Substitutions in a minibinder for a bacterial metal-sulfur cluster assembly factor

Target, a bacterial metal-sulfur cluster assembly factor: MDERVLDALREVIDPETGLDIVSMGLVYGAEVDGDGVRVRLTMTSAACPMGDEIVEEAEAVLARVFHDRARVDVELVWDPPWTPERMTDEARAFFGWEGE

Starting binder: GWRELVEEQIEVIEKFLKILRRLYRKNKKNKEIRKLIRSRMKYYEENIEYLKRALEEDYGWSEEDLESAMKFRKQVFKVLLRRIRELEQ

Folding the sequences together gives this model.
Amino acid sequence: MDERVLDALREVIDPETGLDIVSMGLVYGAEVDGDGVRVRLTMTSAACPMGDEIVEEAEAVLARVFHDRARVDVELVWDPPWTPERMTDEARAFFGWEGE
Amino acid sequence: GWRELVEEQIEVIEKFLKILRRLYRKNKKNKEIRKLIRSRMKYYEENIEYLKRALEEDYGWSEEDLESAMKFRKQVFKVLLRRIRELEQ
Repeated sequence: MDERVLDALREVIDPETGLDIVSMGLVYGAEVDGDGVRVRLTMTSAACPMGDEIVEEAEAVLARVFHDRARVDVELVWDPPWTPERMTDEARAFFGWEGE
Repeated sequence: GWRELVEEQIEVIEKFLKILRRLYRKNKKNKEIRKLIRSRMKYYEENIEYLKRALEEDYGWSEEDLESAMKFRKQVFKVLLRRIRELEQ
């Protein structure tokens, strides 16, 4: 995944946990190609109320950081389903998820 | 089915809110704790409204996804309470 895109996405906070979406493992894809930026995001479950708002926030952050690109595409995807194993080790330890 | 699980989750979140209101009253002089609690209460209130809309509009979520979501929400709230205790020091 592209590091500049990931760094920008760290500004986007999952409102349920208060952690950034990169630490939560919610970023499934982050690429820069030619004139576009493409991001695939998920949420911890389909029952999460903030999916559309997180997509909008990610779009706004990326449009600002990559203002020189013609396209910013952020897509919400559900497959594969997110699991806590996708979180960083630090995030899992913070939540006490280490053996579960 | 899925509707009963959604109703159960609403009840759980309402209990979370009751606990947060108590902690808010307890921490009258701690601006950081009060800001955190207000933010979390707003999130949980919005979550309840979303869940109610799902019932009204017949979203038909899978029971497996709902059970997983409920487990995750309970763990997140447990961590929130731990953070509040740490800030009370």

All structures and binding outcomes here are computed predictions, with no measured affinities behind them.

1. The starting binder is the first running best. In its helix 3, R73 forms a salt bridge with target E16. What does R73→Y do? Result: Predicted affinity falls, and the mutant is dropped. It yields no reliable model of the complex, so new contacts cannot be read. Tyrosine has no positive charge to pair with the glutamate, a likely reason for the loss.

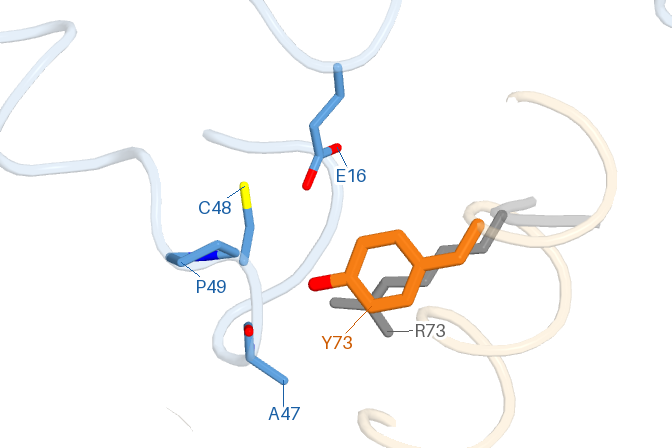
R73→Y near target E16, A47, C48 and P49, with the old side chain gray, the new one orange and target residues blue. Dashes in these pictures mark polar contacts in a single prediction; a bond that most other predictions lack is treated as absent in the text.

2. Binder N47, in helix 2, rests against target P49. How does N47→L compare with the running best? Result: The mutant is expected to be a stronger binder and becomes the running best. Leucine also meets P49, and binder R40 and W61 gain hydrogen bonds to the target backbone, though binder V76 loses touch with target E16. A nonpolar side chain probably suits the proline ring better than an amide does.

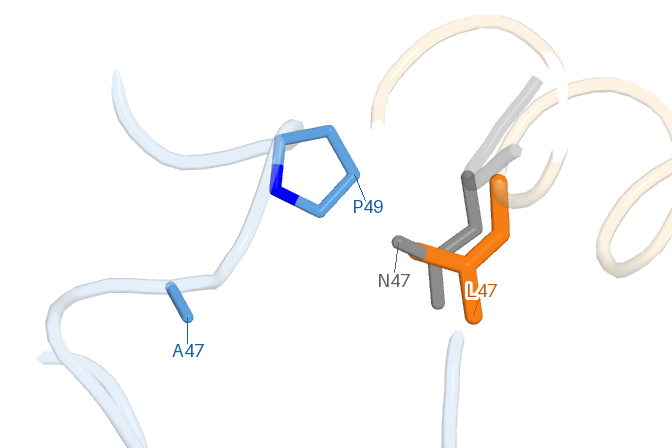
N47→L with target A47 and P49.

3. Binder Y43, in helix 2, lies against target P15 and E16. What follows from Y43→S? Result: Predicted affinity falls sharply, and tyrosine stays. No dependable binding arrangement emerges. Serine is presumably much too small to cover the surface that the ring occupied.

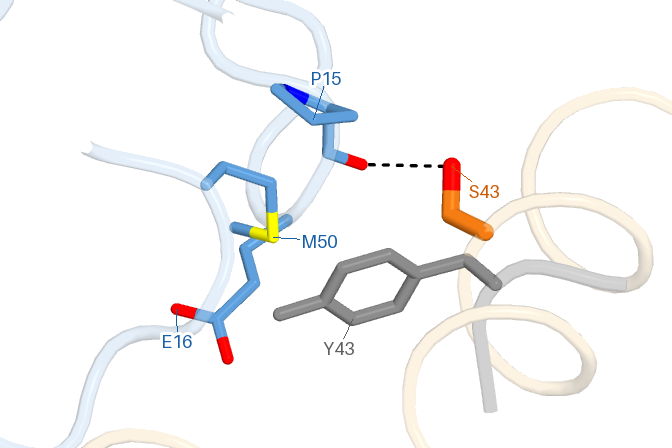
Y43→S with target P15, E16 and M50.

4. Binder Y43 still touches target P15 and E16. How does Y43→F fare? Result: Predicted affinity is essentially unchanged, so the running best stands. Phenylalanine contacts target E16 and M50, while binder Y50 and W61 pick up target A47 and A46, respectively. The ring appears to matter more than its hydroxyl.

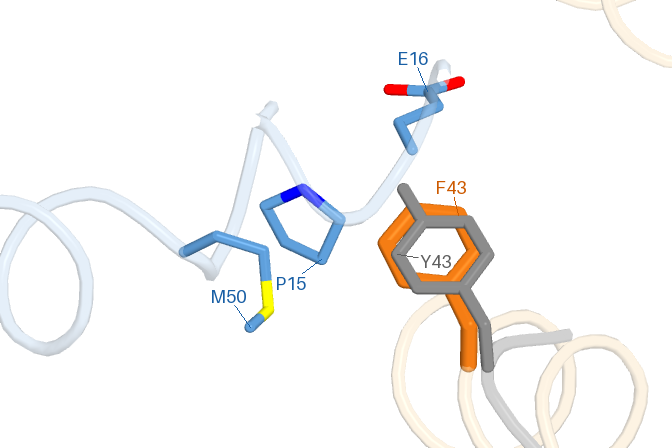
Y43→F with target P15, E16 and M50.

5. Binder E46, in helix 2, has no lasting contact with the target. What is the effect of E46→K? Result: The mutant is about as good a predicted binder as the running best and is not kept. Lysine reaches target M50 and forms a salt bridge with target E53. These contacts look favorable and do not explain the lack of a gain.

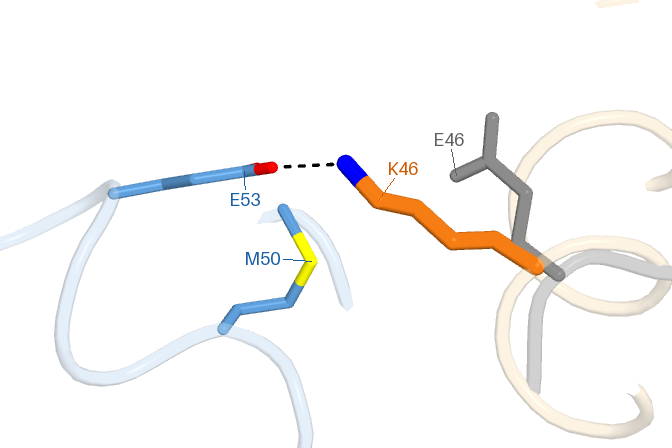
E46→K with target M50 and E53.

6. Binder R53, in helix 2, makes no consistent target contact; in helix 3, V79 touches target F94 and F95, and R83 touches F94. What do R53→E, V79→T and R83→Q do together? Result: The combination is predicted to strengthen binding and becomes the running best. Binder T79 and Q83 keep the same partners, and binder E53 remains out of contact. Binder R40 shifts its backbone hydrogen bond from target E16 to T17, and binder E46 now sits near the like-charged target E53. The contacts offer no clear explanation, and no single substitution can be credited.

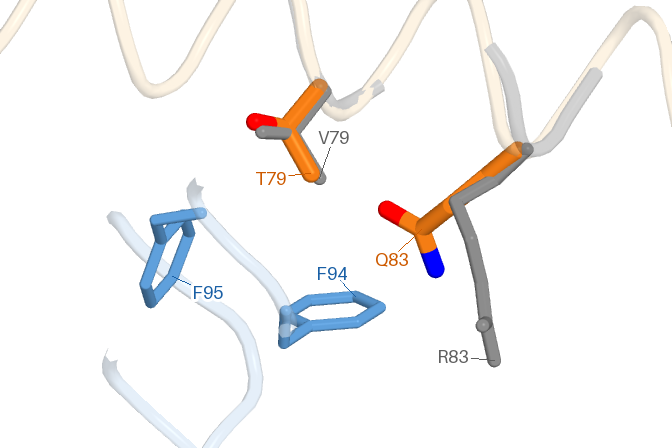
V79→T and R83→Q with target F94 and F95.

7. Binder Y43 now spans target P15, E16, P49 and M50. What happens with Y43→E? Result: This is a poorer predicted binder, and it is set aside. Glutamate touches only P15, and binder V76 loses target E16. The likely problem is that a smaller, negative side chain covers the nonpolar patch poorly and sits near the acidic E16.

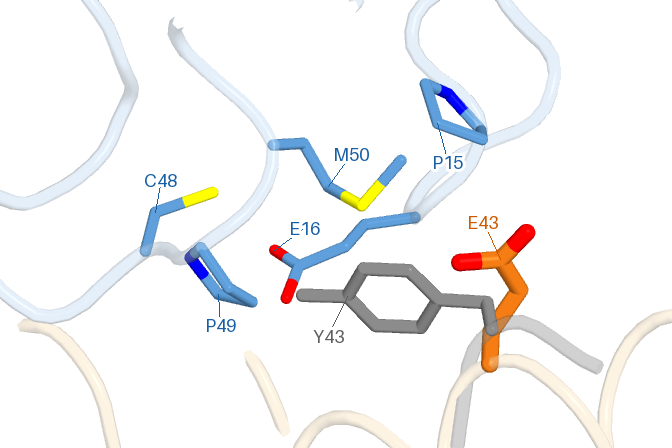
Y43→E with target P15, E16, C48, P49 and M50.

8. Binder E46 is near target E53, and A69 in helix 3 grazes target S45. Binder R73 pairs with target E16 and hydrogen-bonds to the backbone of target A47. How do E46→S, A69→G and R73→Q fare together? Result: Predicted affinity falls, and none is retained. Binder S46 just brushes target P49, G69 has no stable contact, and Q73 makes only a neutral hydrogen bond to E16. Losing the salt bridge is a plausible cause, but glycine may also loosen the helix, and the effects cannot be separated.

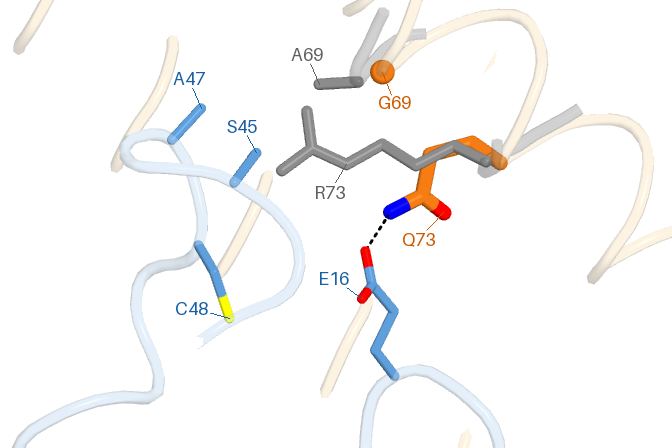
R73→Q and A69→G with target E16, S45, A47 and C48.

9. Binder R40, in helix 2, touches target T17 and hydrogen-bonds to its backbone. What does R40→L do? Result: Predicted affinity holds about level, and arginine stays. Leucine only skims target P15 and E16, while binder D65 gains hydrogen bonds to target S45 and the A46 backbone. Either the arginine's bond contributes little or these new bonds make up for it.

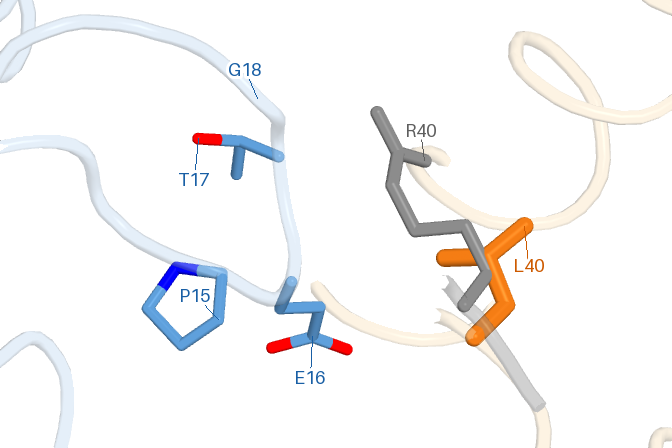
R40→L with target P15, E16, T17 and G18.

10. Binder R73 still links target E16 and the backbone of target A47. What is predicted for R73→F? Result: The mutant is expected to be a much weaker binder and is discarded. The complex cannot be modelled with confidence. Phenylalanine supplies neither a charge nor a side-chain hydrogen bond, and together with the tyrosine mutant this suggests that the site favors arginine's chemistry over an aromatic ring.

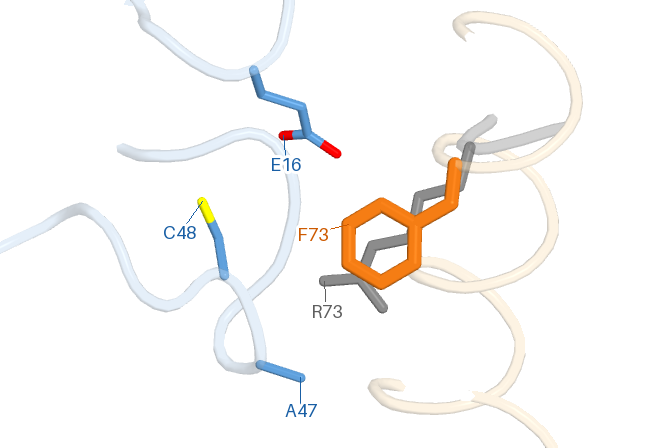
R73→F with target E16, A47 and C48.

11. Binder E46 lies near target E53, and W61, in a loop, touches target A47. Binder F72, in helix 3, sits among target T17, M24, T44, W82 and W97. What comes of E46→V, W61→Y and F72→M together? Result: Predicted binding barely changes, and the running best stands. Binder V46 meets target P49, Y61 meets target A46 and A47, and M72 keeps T17, W82 and W97 but loses M24 and T44. Binder D65 also engages target S45. Each substitution may be tolerated, or gains may be hiding losses.

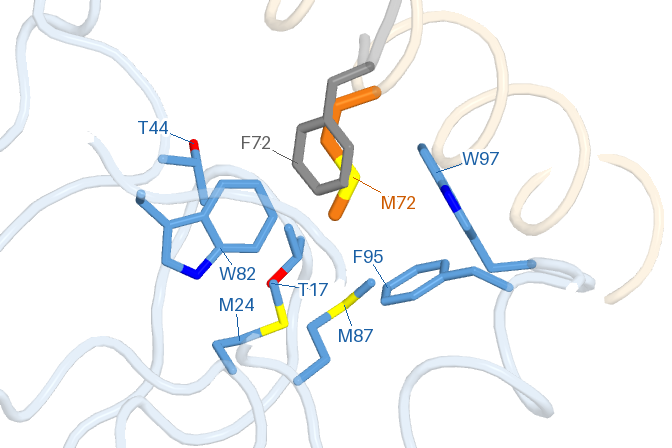
F72→M with target T17, M24, T44, W82, M87, F95 and W97.

12. Binder Q75, in helix 3, touches target W97 and hydrogen-bonds to the backbone of target F95. How does Q75→R compare? Result: Predicted affinity rises, making this the running best. Arginine lies against both F95 and W97 and hydrogen-bonds to the backbone of target G96. Its long chain and flat, charged tip probably suit these aromatic residues while still donating to a backbone carbonyl.

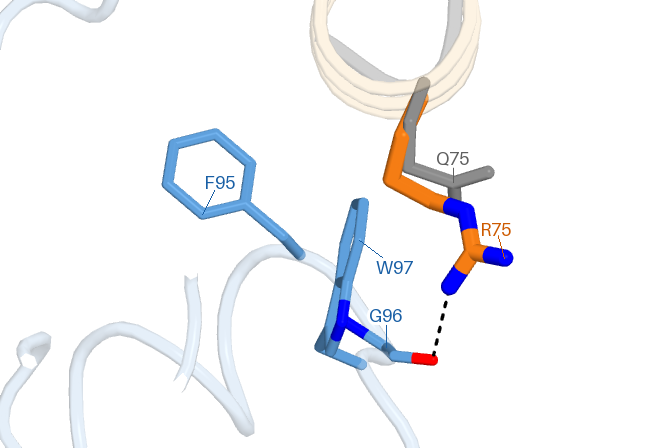
Q75→R with target F95, G96 and W97.

13. Binder Y43 covers target P15, E16, P49 and M50. What does Y43→F do in the present running best? Result: It is predicted to strengthen binding and is carried forward. Phenylalanine keeps those partners and adds target C48; binder W61 gains target A46, while binder L47 loses P49. A ring without a hydroxyl may settle better into this largely nonpolar patch. The same substitution was neutral in mutant 4, so any benefit seems to depend on the surrounding sequence.

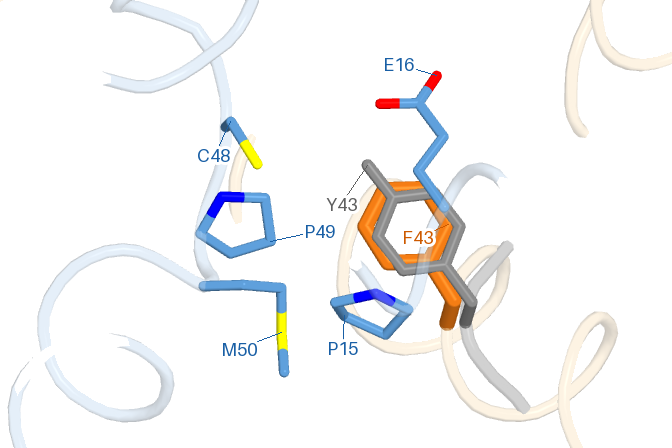
Y43→F with target P15, E16, C48, P49 and M50.

14. Binder M70, in helix 3, makes no regular contact with the target. What about M70→I? Result: Predicted affinity stays much the same, and methionine is kept. Isoleucine does not engage the target either, which is probably why this exchange of nonpolar side chains matters little.

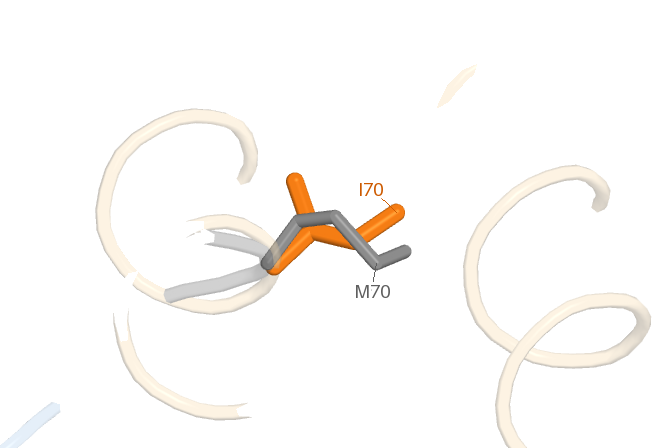
M70→I, with no target residue near enough to be drawn.

15. Binder F43 covers target P15, E16, C48, P49 and M50, and binder F72 meets target T17, T44, W82 and W97. Binder R75 contacts target F95, G96 and W97 and here forms a salt bridge with target E100. What do F43→I, F72→L and R75→P do together? Result: This is a far poorer predicted binder, and all are rejected. Binder I43 retains only P15 and M50, L72 only T44 and W82, and P75 only W97. The smaller side chains cover less of the target, and proline may disrupt helix 3, but the share of each is unknown.

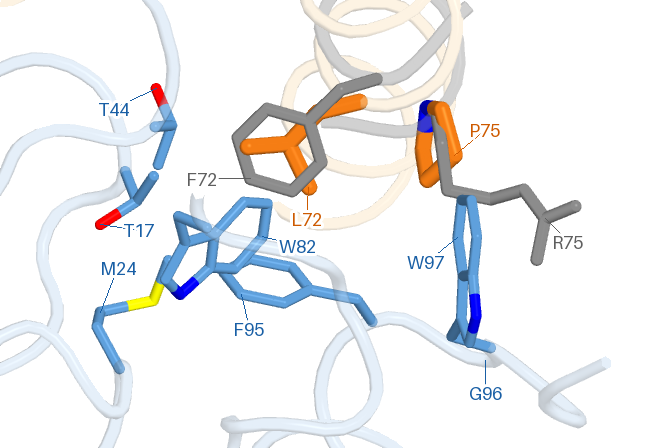
F72→L and R75→P with target T17, M24, T44, W82, F95, G96 and W97.

16. Binder E46 sits close to target E53, which is also negative. How does E46→K fare in this setting? Result: The mutant is expected to be a stronger binder and becomes the running best. Lysine forms a salt bridge with target E53 and lies along target P49 and M50, while binder D65 gains hydrogen bonds to target S45 and the A46 backbone. Turning repulsion into attraction probably helps. In the background of mutant 5 the glutamates were not consistently close, which may be why the same substitution was neutral there.

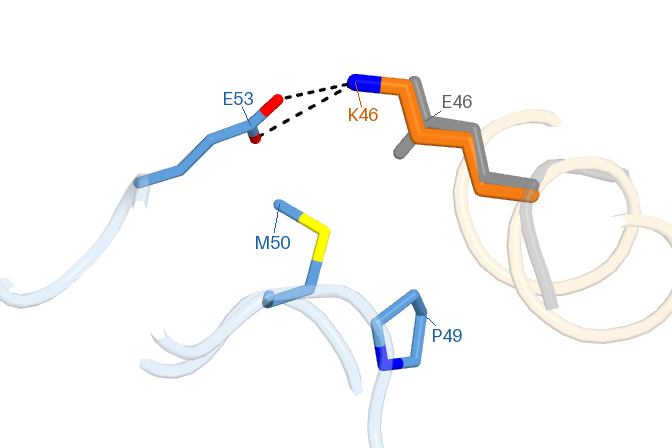
E46→K with target P49, M50 and E53.

17. Binder S62, in the loop before helix 3, has no persistent target contact. What follows from S62→D? Result: There is no appreciable change in predicted affinity, and serine stays. Aspartate also remains clear of the target, and the loss of a contact between binder K71 and target W97 seems to cost little.

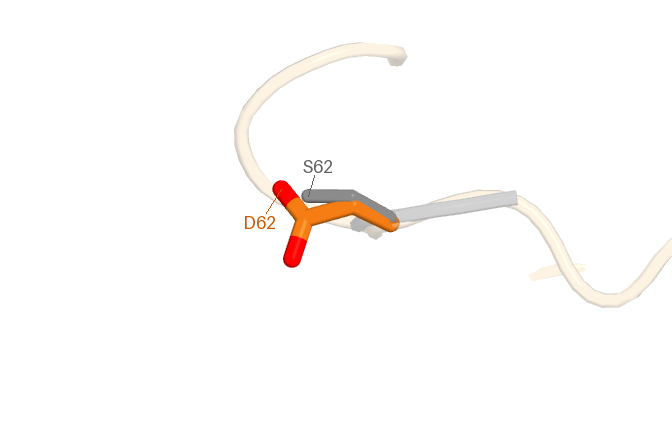
S62→D, with no target residue close enough to show.

18. In binder helix 3, R75 contacts target F95, G96 and W97, T79 touches target F94 and F95, and R82 hydrogen-bonds to the F94 backbone. What is the effect of R75→S, T79→V and R82→Q together? Result: Predicted affinity falls steeply, and the mutant is dropped. Binder S75 keeps only W97, V79 keeps only F95, and Q82 has no stable partner. Binder W61 and D65 also lose contacts with target A46 and S45, respectively. Removing the arginines' backbone hydrogen bonds is a likely cause, though no substitution is isolated.

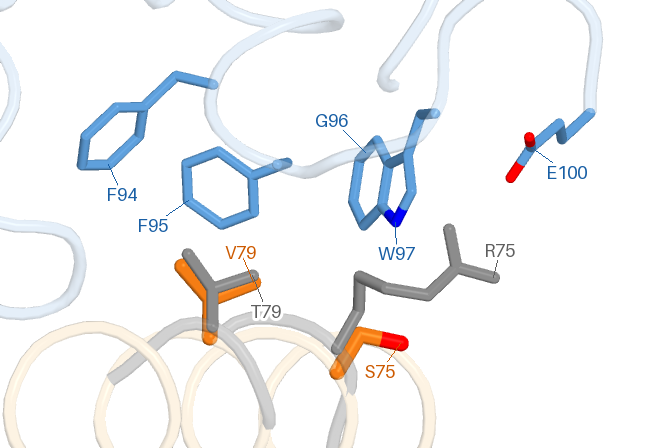
R75→S and T79→V with target F94, F95, G96, W97 and E100.

19. Binder Y50, in helix 2, rests on target A47, C48 and P49. What does Y50→F do? Result: It is predicted to weaken binding, so tyrosine stays. Phenylalanine keeps the same partners, but binder D65 loses its hydrogen bonds to target S45 and A46. The hydroxyl, which bonded to the target A46 backbone in the starting design, may help organize this polar edge, though the link is uncertain.

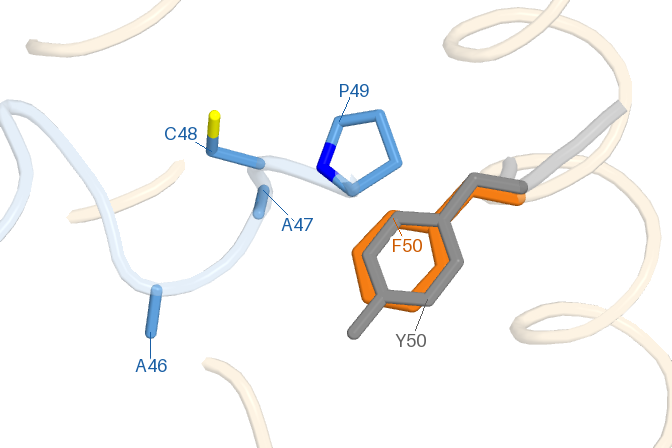
Y50→F with target A46, A47, C48 and P49.

The best design overall is mutant 16, which carries Y43→F, E46→K, N47→L, R53→E, Q75→R, V79→T and R83→Q. It is expected to be a much stronger binder than the starting design, and its interface is modelled with confidence.

Final binder: GWRELVEEQIEVIEKFLKILRRLYRKNKKNKEIRKLIRSRMKFYEKLIEYLKEALEEDYGWSEEDLESAMKFRKRVFKTLLRQIRELEQ

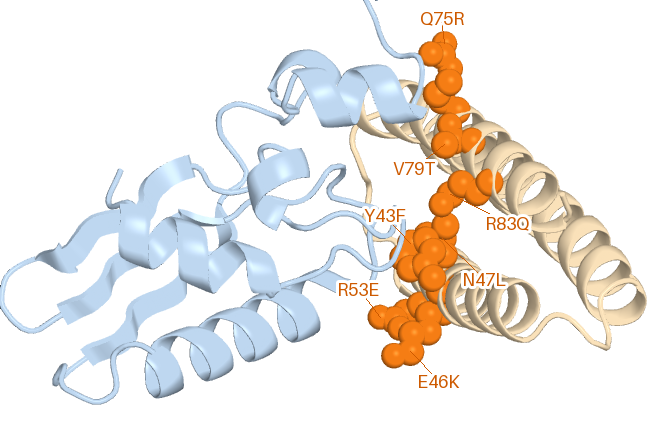
The final complex, with the target pale blue, the binder pale orange and side chains that differ from the start shown as orange spheres.

On binder helix 2, the predictions favor nonpolar cover for target P15, P49 and M50: an aromatic ring at position 43, preferably phenylalanine in the final setting, and leucine at 47. They favor tyrosine at binder position 50 and, in the later background, lysine at 46 facing the acidic target E53.

On binder helix 3, they favor arginine at 73 to pair with target E16, and arginine at 75 to lie against target F95 and W97 and reach the G96 backbone. Binder F72 sits in the site around target W82 and W97, while T79, R82 and Q83 meet the target's F94 region, although these were only changed in combinations. Binder positions 40, 62 and 70 tolerate the substitutions tried.

The predictions argue against small or acidic side chains at binder position 43, aromatic rings at 73 and removal of the hydroxyl at 50. They also disfavor shrinking several interface side chains at once, as in the mutants with proline or serine at 75.